A binder for this site on a phosphorelay protein from Sulfitobacter faces a mixed chemical problem. The surface is built from helices and their connecting loops, and it sets aromatic and aliphatic side chains beside acidic ones and stretches of exposed backbone. A partner has to cover the nonpolar parts while compensating any polar group that it takes out of water.

The target sequence is: MTQLNAKELPDLAKVRGDFFGTLRTSSEQIARHALLAWDGDNVEGINVNLKAAQDTLHRIVGAANRVGLHQLGHTARQCEQAIIGHLSGPDIDLAICPGELIVELDMFVQASNDILQHDA

The starting design, a minibinder of 84 residues, is: SSKKSFTPEDRKGALIKGRFAEYIKSQSDPSKVSLAIILLNKHRAAFGRGEVSLDEFLENLARELEENGLDDFKEKLEEIIEEA

The predicted pose of the binder on its target:
Amino acid sequence: MTQLNAKELPDLAKVRGDFFGTLRTSSEQIARHALLAWDGDNVEGINVNLKAAQDTLHRIVGAANRVGLHQLGHTARQCEQAIIGHLSGPDIDLAICPGELIVELDMFVQASNDILQHDA
Amino acid sequence: SSKKSFTPEDRKGALIKGRFAEYIKSQSDPSKVSLAIILLNKHRAAFGRGEVSLDEFLENLARELEENGLDDFKEKLEEIIEEA
Repeated sequence: MTQLNAKELPDLAKVRGDFFGTLRTSSEQIARHALLAWDGDNVEGINVNLKAAQDTLHRIVGAANRVGLHQLGHTARQCEQAIIGHLSGPDIDLAICPGELIVELDMFVQASNDILQHDA
Repeated sequence: SSKKSFTPEDRKGALIKGRFAEYIKSQSDPSKVSLAIILLNKHRAAFGRGEVSLDEFLENLARELEENGLDDFKEKLEEIIEEA
């Protein structure tokens, strides 16, 4: 017979702490991919790095919402959607590094770092 | 590779480049468009890597546009720079 345990209460401090560890790693990855896209001189490399940033942002959206950081999750989704729009666009758009999108990614990284500095 | 963040010059360069890219996309000659994109990507990347300053990026791009018979593109780039 399985012993009945009282339902373990969520350790909200641990859950948020785990999220902040994830956010720190993910914001570093997004910053790296944004810089590699901005530094890149070939179309394929630019868009591979944007796709990698998109995948990282997607994970942040879900995780941020689960810990109640809905504004951060919303901002991550806006960046994710902007990358999706670029990558699903016409070939001429794909051939050009989207500078405004790179700036948006940098702004997201700065916002993430502000959260990590004040709330972690 | 080293970790960087965007500088005010990087932001200015990204905005100028973005406006110029919109002009390129509006042009109808596909061979001119393709060449302008190649030149833009080359010089933007050198700036992003820190190999040239913002002014050098824009001057080198303008020069190469003119050298390749893209005088209208060069003129538009200079207009965008002046407005920035």

All structures here, and every gain or loss in binding, come from computation and have not been checked by experiment. Each design makes one substitution in the incumbent, the best binder up to that point.

## Design 1: position 14

Changing Ala14 to Met, in the binder's first helix, raises predicted affinity far above that of the start. Alanine lies against the target's Trp38 and Gly99, while methionine keeps Trp38 and reaches Ile102. The long, flexible side chain probably fills nonpolar space that a methyl group leaves empty. Met14 is carried forward.

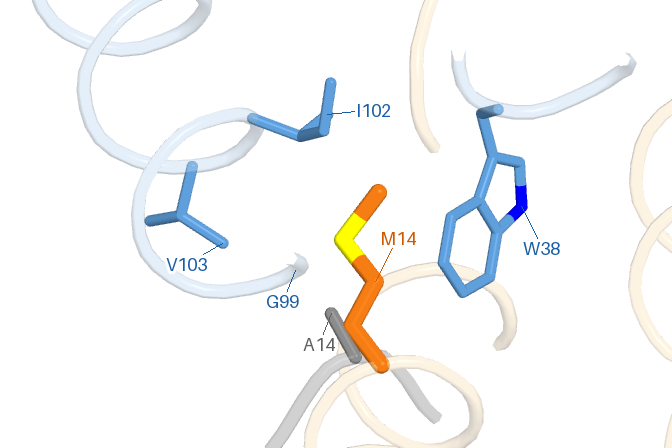
Ala14 to Met, with the old side chain in gray, the new one in orange, and the target's Trp38, Gly99, Ile102 and Val103 in blue. The close-ups each come from a single predicted structure, whose polar contacts are dashed; the description keeps to bonds found in a majority of the models.

## Design 2: position 17

The substitution of Lys17 to Gln, one turn along the helix, is computed to be favorable. Both residues rest on the target's Trp38 and hydrogen-bond to the backbone of its Cys97, and the binder's Arg49 now forms a salt bridge with target Asp41. With the local contacts unchanged, one plausible explanation is that a neutral amide costs less to bury than a charged amine. This design becomes the incumbent.

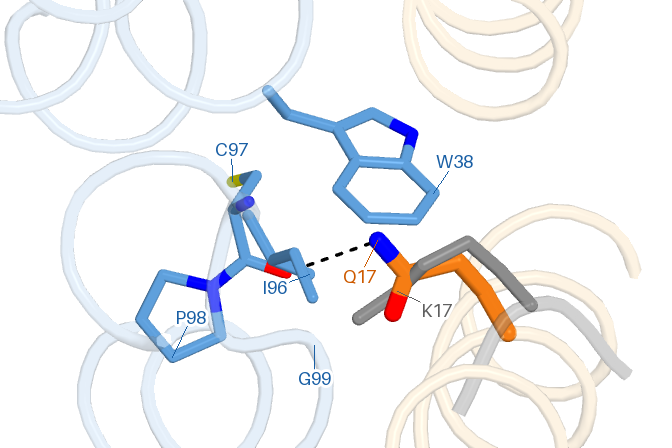
Lys17 to Gln near target Trp38, Cys97 and Gly99.

## Design 3: position 17

With Gln17 to Asn, predicted affinity is about the same. The shorter amide still touches the target's Trp38 and bonds to its Cys97 backbone, so either length seems to serve. The salt bridge from binder Arg49 disappears without evident cost. Gln17 stays.

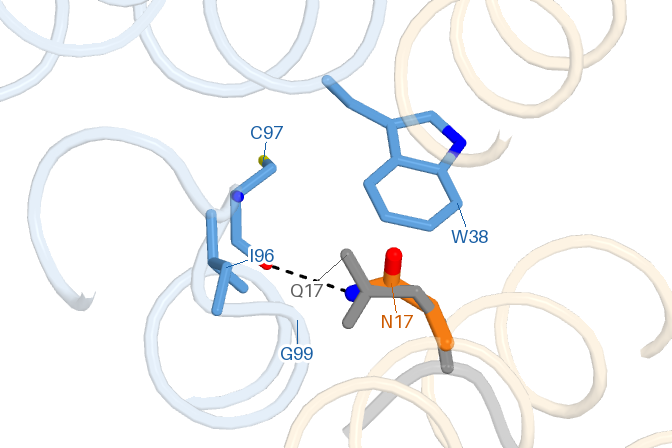
Gln17 to Asn beside target Trp38 and Cys97.

## Design 4: position 4

Lys4 to Ile, in the binder's N-terminal loop, scores level with the incumbent. Lysine only grazes the target's Leu35, whereas isoleucine settles against both Ala31 and Leu35. The neighboring binder residue, Lys3, loses its own contact with Leu35, so one contact may simply replace another. The substitution is not kept.

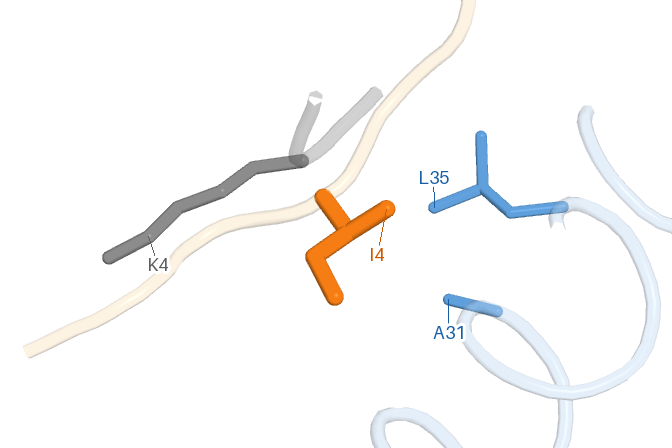
Lys4 to Ile with target Ala31 and Leu35.

## Design 5: position 6

Phe6 to Tyr, in the same loop, is computed to be unfavorable. Phenylalanine sits among the target's Ala34, Leu35, Trp38, Ile102 and Asp106, and tyrosine loses Ala34 and Trp38. The added hydroxyl presumably finds neither room nor a good partner in this largely nonpolar pocket, and displaces the ring. Phe6 is retained.

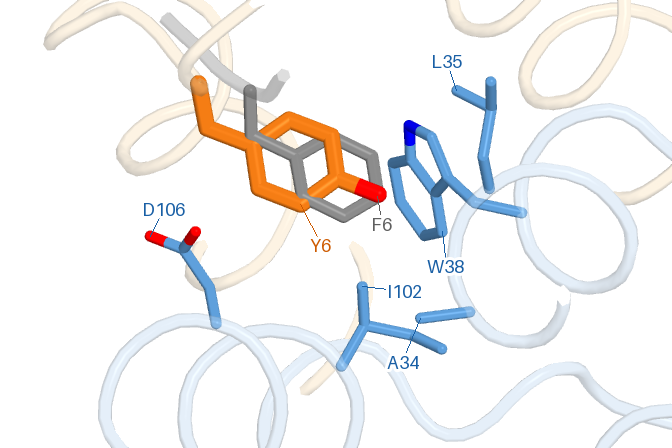
Phe6 to Tyr among target Ala34, Leu35, Trp38, Ile102 and Asp106.

## Design 6: position 33

Predicted affinity hardly moves with Val33 to Leu, in the binder's second helix. Either side chain touches the target's Ile92, and with leucine present the binder's Ile37 no longer does. The extra carbon appears only to redistribute the packing, and Val33 remains.

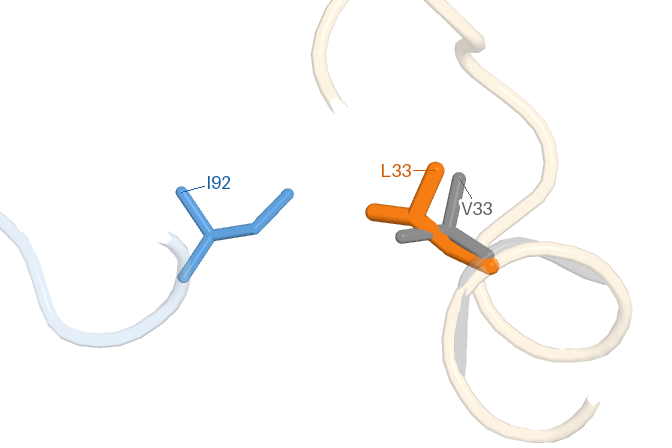
Val33 to Leu next to target Ile92.

## Design 7: position 6

Phe6 to Leu scores below the incumbent. Leucine meets the target's Val103 and Asp106 but gives up Ala34, Leu35, Trp38 and Ile102. Taken with the tyrosine result, this suggests that the pocket selects for the shape of a plain phenyl ring, and that hydrophobicity alone is insufficient. The incumbent stands.

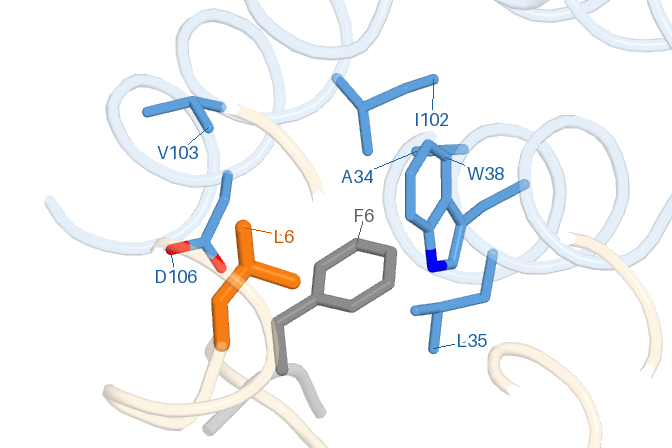
Phe6 to Leu amid target Leu35, Trp38, Ile102, Val103 and Asp106.

## Design 8: position 4

The change of Lys4 to Phe is computed to be neutral. The ring rests on the target's Ala31 in place of lysine's glancing touch on Leu35, and binder Lys3 again leaves Leu35. Neither hydrophobic residue tried here brings a net gain, so Lys4 stays.

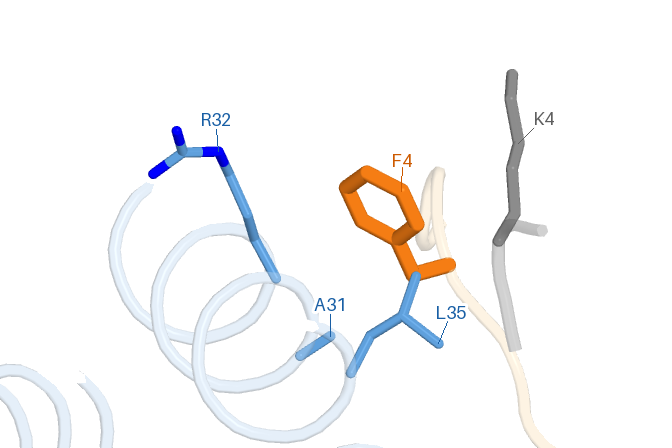
Lys4 to Phe near target Ala31, Arg32 and Leu35.

## Design 9: position 11

Arg11 to Asn, in the first helix, leaves predicted affinity essentially unchanged. Arginine leans on the target's Val103 and pairs with its Asp106, while asparagine scarcely reaches either. An exposed salt bridge often repays little more than the cost of desolvating its charges, which may be the case here. Arg11 is kept.

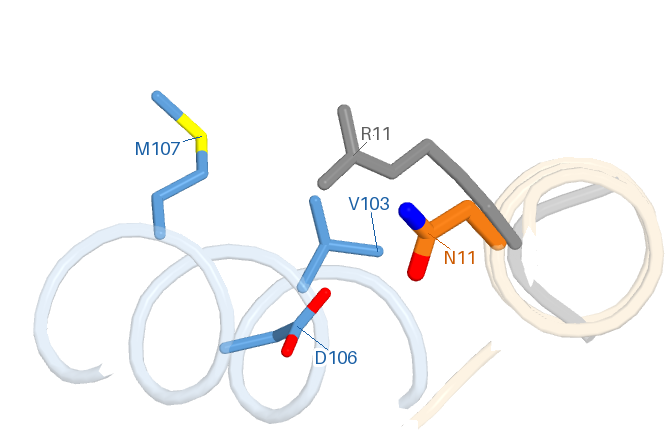
Arg11 to Asn facing target Val103, Asp106 and Met107.

## Design 10: position 17

Predicted affinity is far lower after Gln17 to Arg. Arginine preserves the contact with target Trp38 and the hydrogen bond to the Cys97 backbone, although binder Met14 loses a contact with target Gly99. These small shifts do not account for so large a drop. Since lysine also trails glutamine, positive charge is a likely cause, perhaps aggravated by arginine's bulk. The design is set aside.

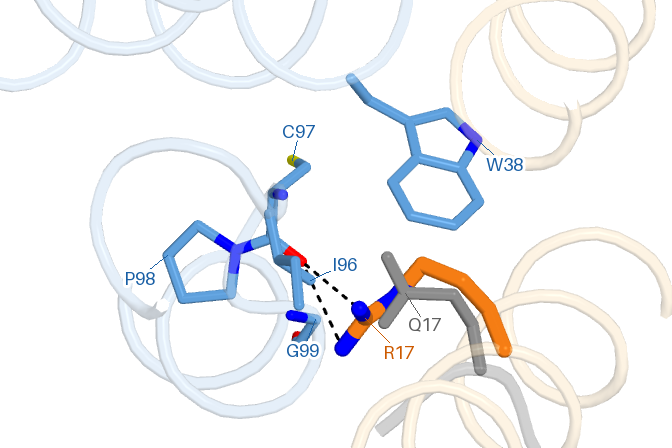
Gln17 to Arg beside target Trp38, Cys97 and Gly99.

## Design 11: position 17

Gln17 to Phe is computed to be unfavorable. The ring spreads over the target's Trp38, Ile96, Cys97 and Gly99, but it cannot make the hydrogen bond to the Cys97 backbone. Covering a polar backbone group without supplying a partner probably costs more than the wider packing returns. Gln17 remains in place.

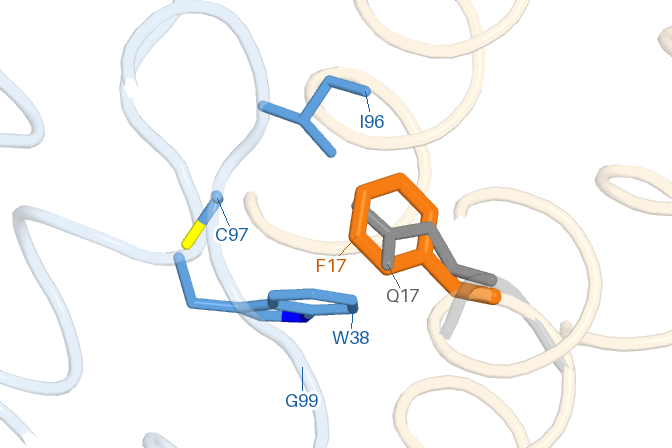
Gln17 to Phe against target Trp38, Ile96, Cys97 and Gly99.

## Design 12: position 37

In the second helix, Ile37 to Trp lowers predicted affinity. Isoleucine spans the target's Ile92, Ala95 and Ile96, and tryptophan holds only the last two. The binder's Lys25 also loses Ile92 and its salt bridge to target Asp93, so the rigid indole may be too large to fit without disturbing its neighbors. Ile37 is retained.

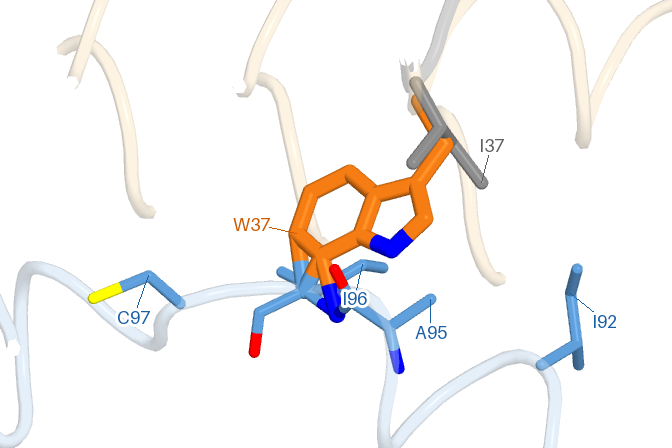
Ile37 to Trp by target Ile92, Ala95 and Ile96.

## Design 13: position 14

Met14 to Leu scores far below the incumbent. In this comparison both side chains touch the target's Trp38, Gly99, Ile102 and Val103, so the local contacts do not explain the loss, and those forfeited by binder Arg11 and Arg49 are also lost in neutral designs. Possibly the unbranched methionine threads into a space that branched leucine fits badly and alanine cannot fill. Met14 stays.

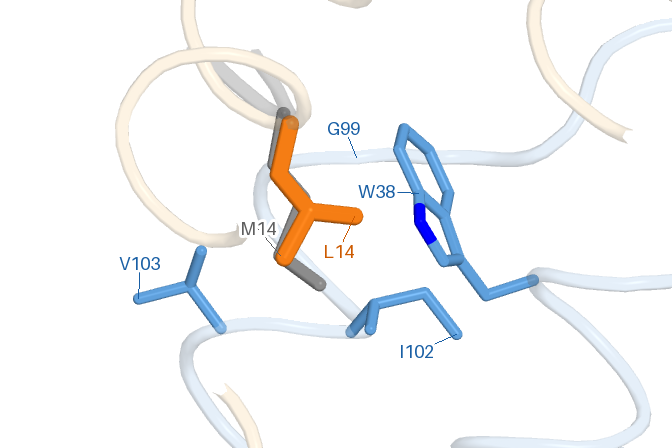
Met14 to Leu among target Trp38, Gly99, Ile102 and Val103.

## Design 14: position 45

Ala45 to Ser, in the second helix, makes no appreciable difference to predicted affinity. Both small residues lie against the target's Asp41, and the hydroxyl gains no hydrogen bond to the target. The incumbent keeps Ala45.

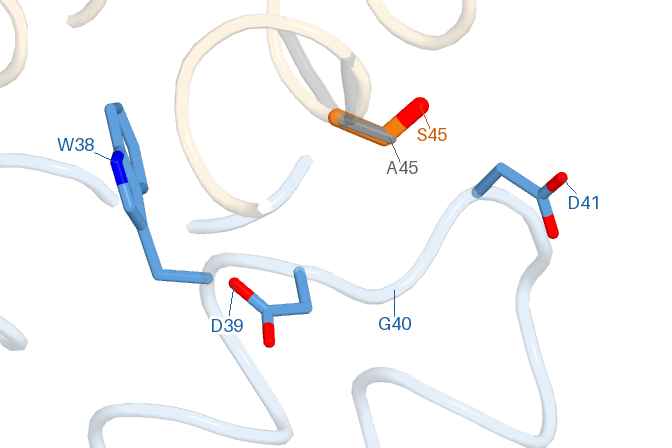
Ala45 to Ser near target Asp39, Gly40 and Asp41.

## Design 15: position 21

The design carrying Ala21 to Gly scores on a par with the incumbent. Removing the methyl group from the first helix all but ends this position's contact with target Ile96. The binder's Ile24 now touches Ile96, which may compensate. The substitution is not adopted.

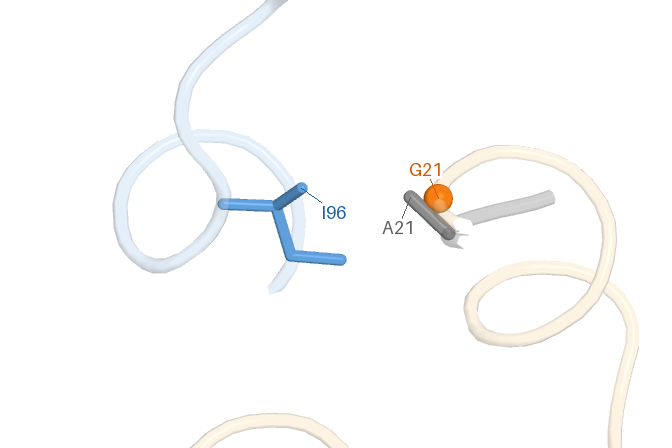
Ala21 to Gly opposite target Ile96.

## Design 16: position 18

Predicted affinity is higher with Gly18 to Asp, in the first helix. Glycine has no lasting contact with the target, whereas aspartate lies against Gly99 and hydrogen-bonds to the backbone of Gly99 and Glu100. These residues begin a target helix, where free backbone NH groups and a partial positive charge suit a carboxylate, so Asp18 probably acts as a helix cap. The same polarity could explain why cations fare poorly at neighboring position 17.

The gain comes even though the binder loses the contacts of Met14 with target Val103 and Phe47 with target Trp38, along with the Arg49 salt bridge. This design becomes the incumbent.

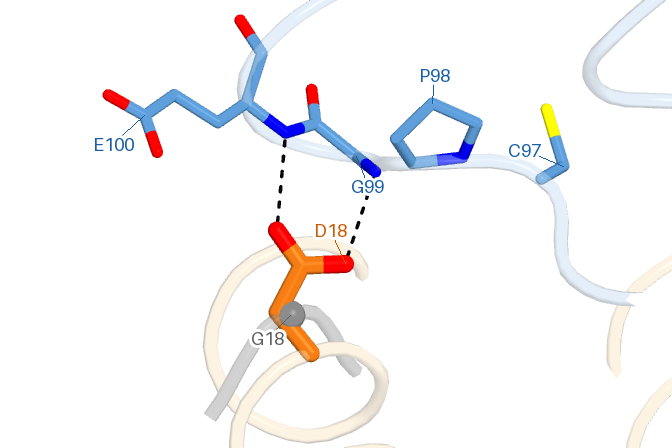
Gly18 to Asp at target Pro98, Gly99 and Glu100.

## Design 17: position 37

Ile37 to Met is computed to be neither favorable nor unfavorable. Methionine gives up the target's Ala95 but holds Ile92 and Ile96. Unlike tryptophan, an aliphatic chain of moderate size seems to fit this patch about as well as isoleucine. Ile37 stays.

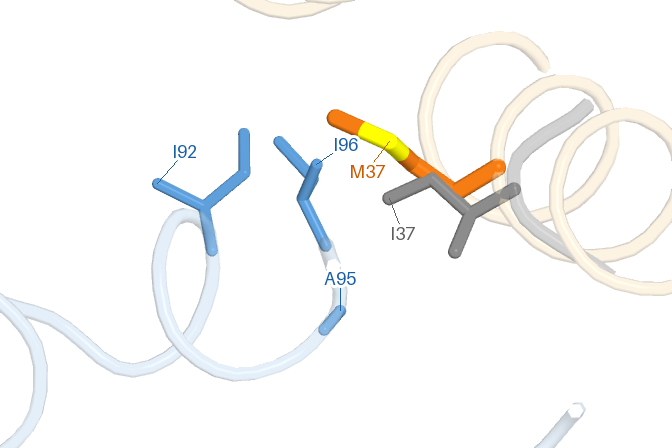
Ile37 to Met by target Ile92, Ala95 and Ile96.

## Design 18: position 3

Reversing a charge in the N-terminal loop, Lys3 to Asp, gives similar predicted affinity. Lysine touches the target's Leu35, while aspartate has no persistent partner on the target. That peripheral contact apparently contributes little, and the incumbent is unchanged.

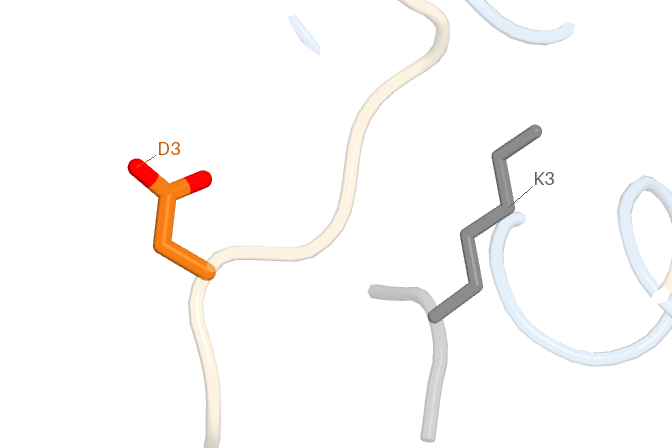
Lys3 to Asp, with the old binder laid onto the new pose and no target residue close enough to draw.

## Design 19: position 25

Lys25 to Met, in the first helix, scores alongside the incumbent. Lysine lies across the target's Ile92 and Ile96 and forms a salt bridge with Asp93. Methionine touches Ile92 and Asp93 without the ion pair, and binder Val33 gains a contact with Ile92. The charge appears dispensable, but the substitution offers no advantage and is not kept.

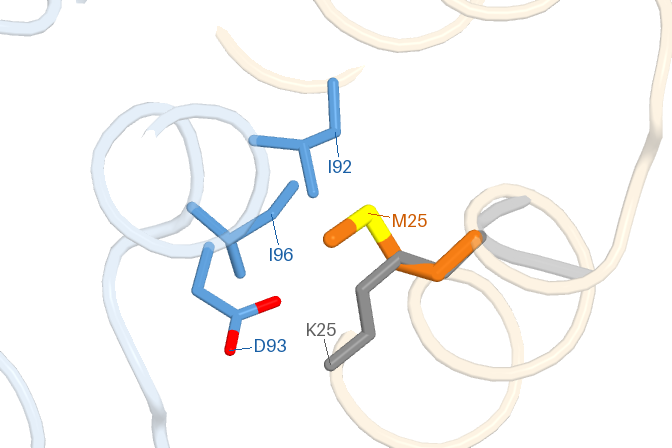
Lys25 to Met near target Ile92, Asp93 and Ile96.

## What the target asks of a binder

The best binder overall is design 16, which combines Ala14 to Met, Lys17 to Gln and Gly18 to Asp. Its predicted affinity is far higher than that of the start, and its interface is modelled with confidence.

Its sequence is: SSKKSFTPEDRKGMLIQDRFAEYIKSQSDPSKVSLAIILLNKHRAAFGRGEVSLDEFLENLARELEENGLDDFKEKLEEIIEEA

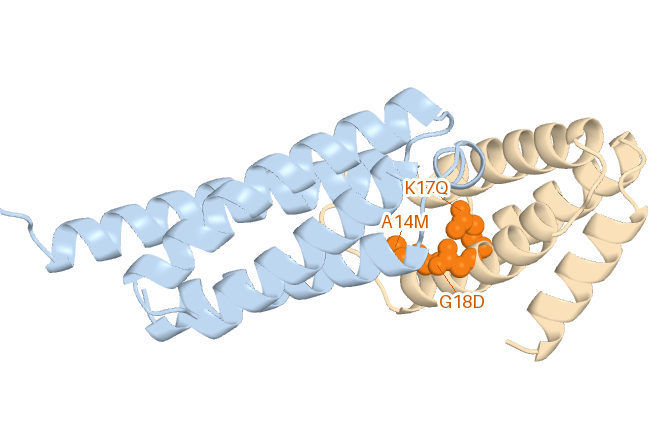
The final complex, with the target in pale blue, the binder in pale orange and the side chains that differ from the start as orange spheres.

The predictions favor close shape matching around the target's Trp38 and Ile102, with phenylalanine at binder position 6 and methionine at 14. Beside this core they favor polar partners for the target's backbone: a neutral amide at binder position 17 for Cys97, and aspartate at 18 for Gly99 and Glu100. A medium aliphatic residue at binder position 37 suits the patch around target Ile92 and Ile96. The binder's Asn41, Arg44 and Arg49 add further hydrogen bonds to the target backbone, but they are never varied, so their worth is untested.

The choices to avoid, by the same predictions, are tyrosine or leucine at binder position 6, alanine or leucine at 14, a cation or a phenyl ring at 17, and tryptophan at 37. Binder positions 3, 4, 11, 21, 25, 33 and 45 tolerate the substitutions tried, and the salt bridges to the target's aspartates appear to matter less than a well-fitted core and a satisfied backbone.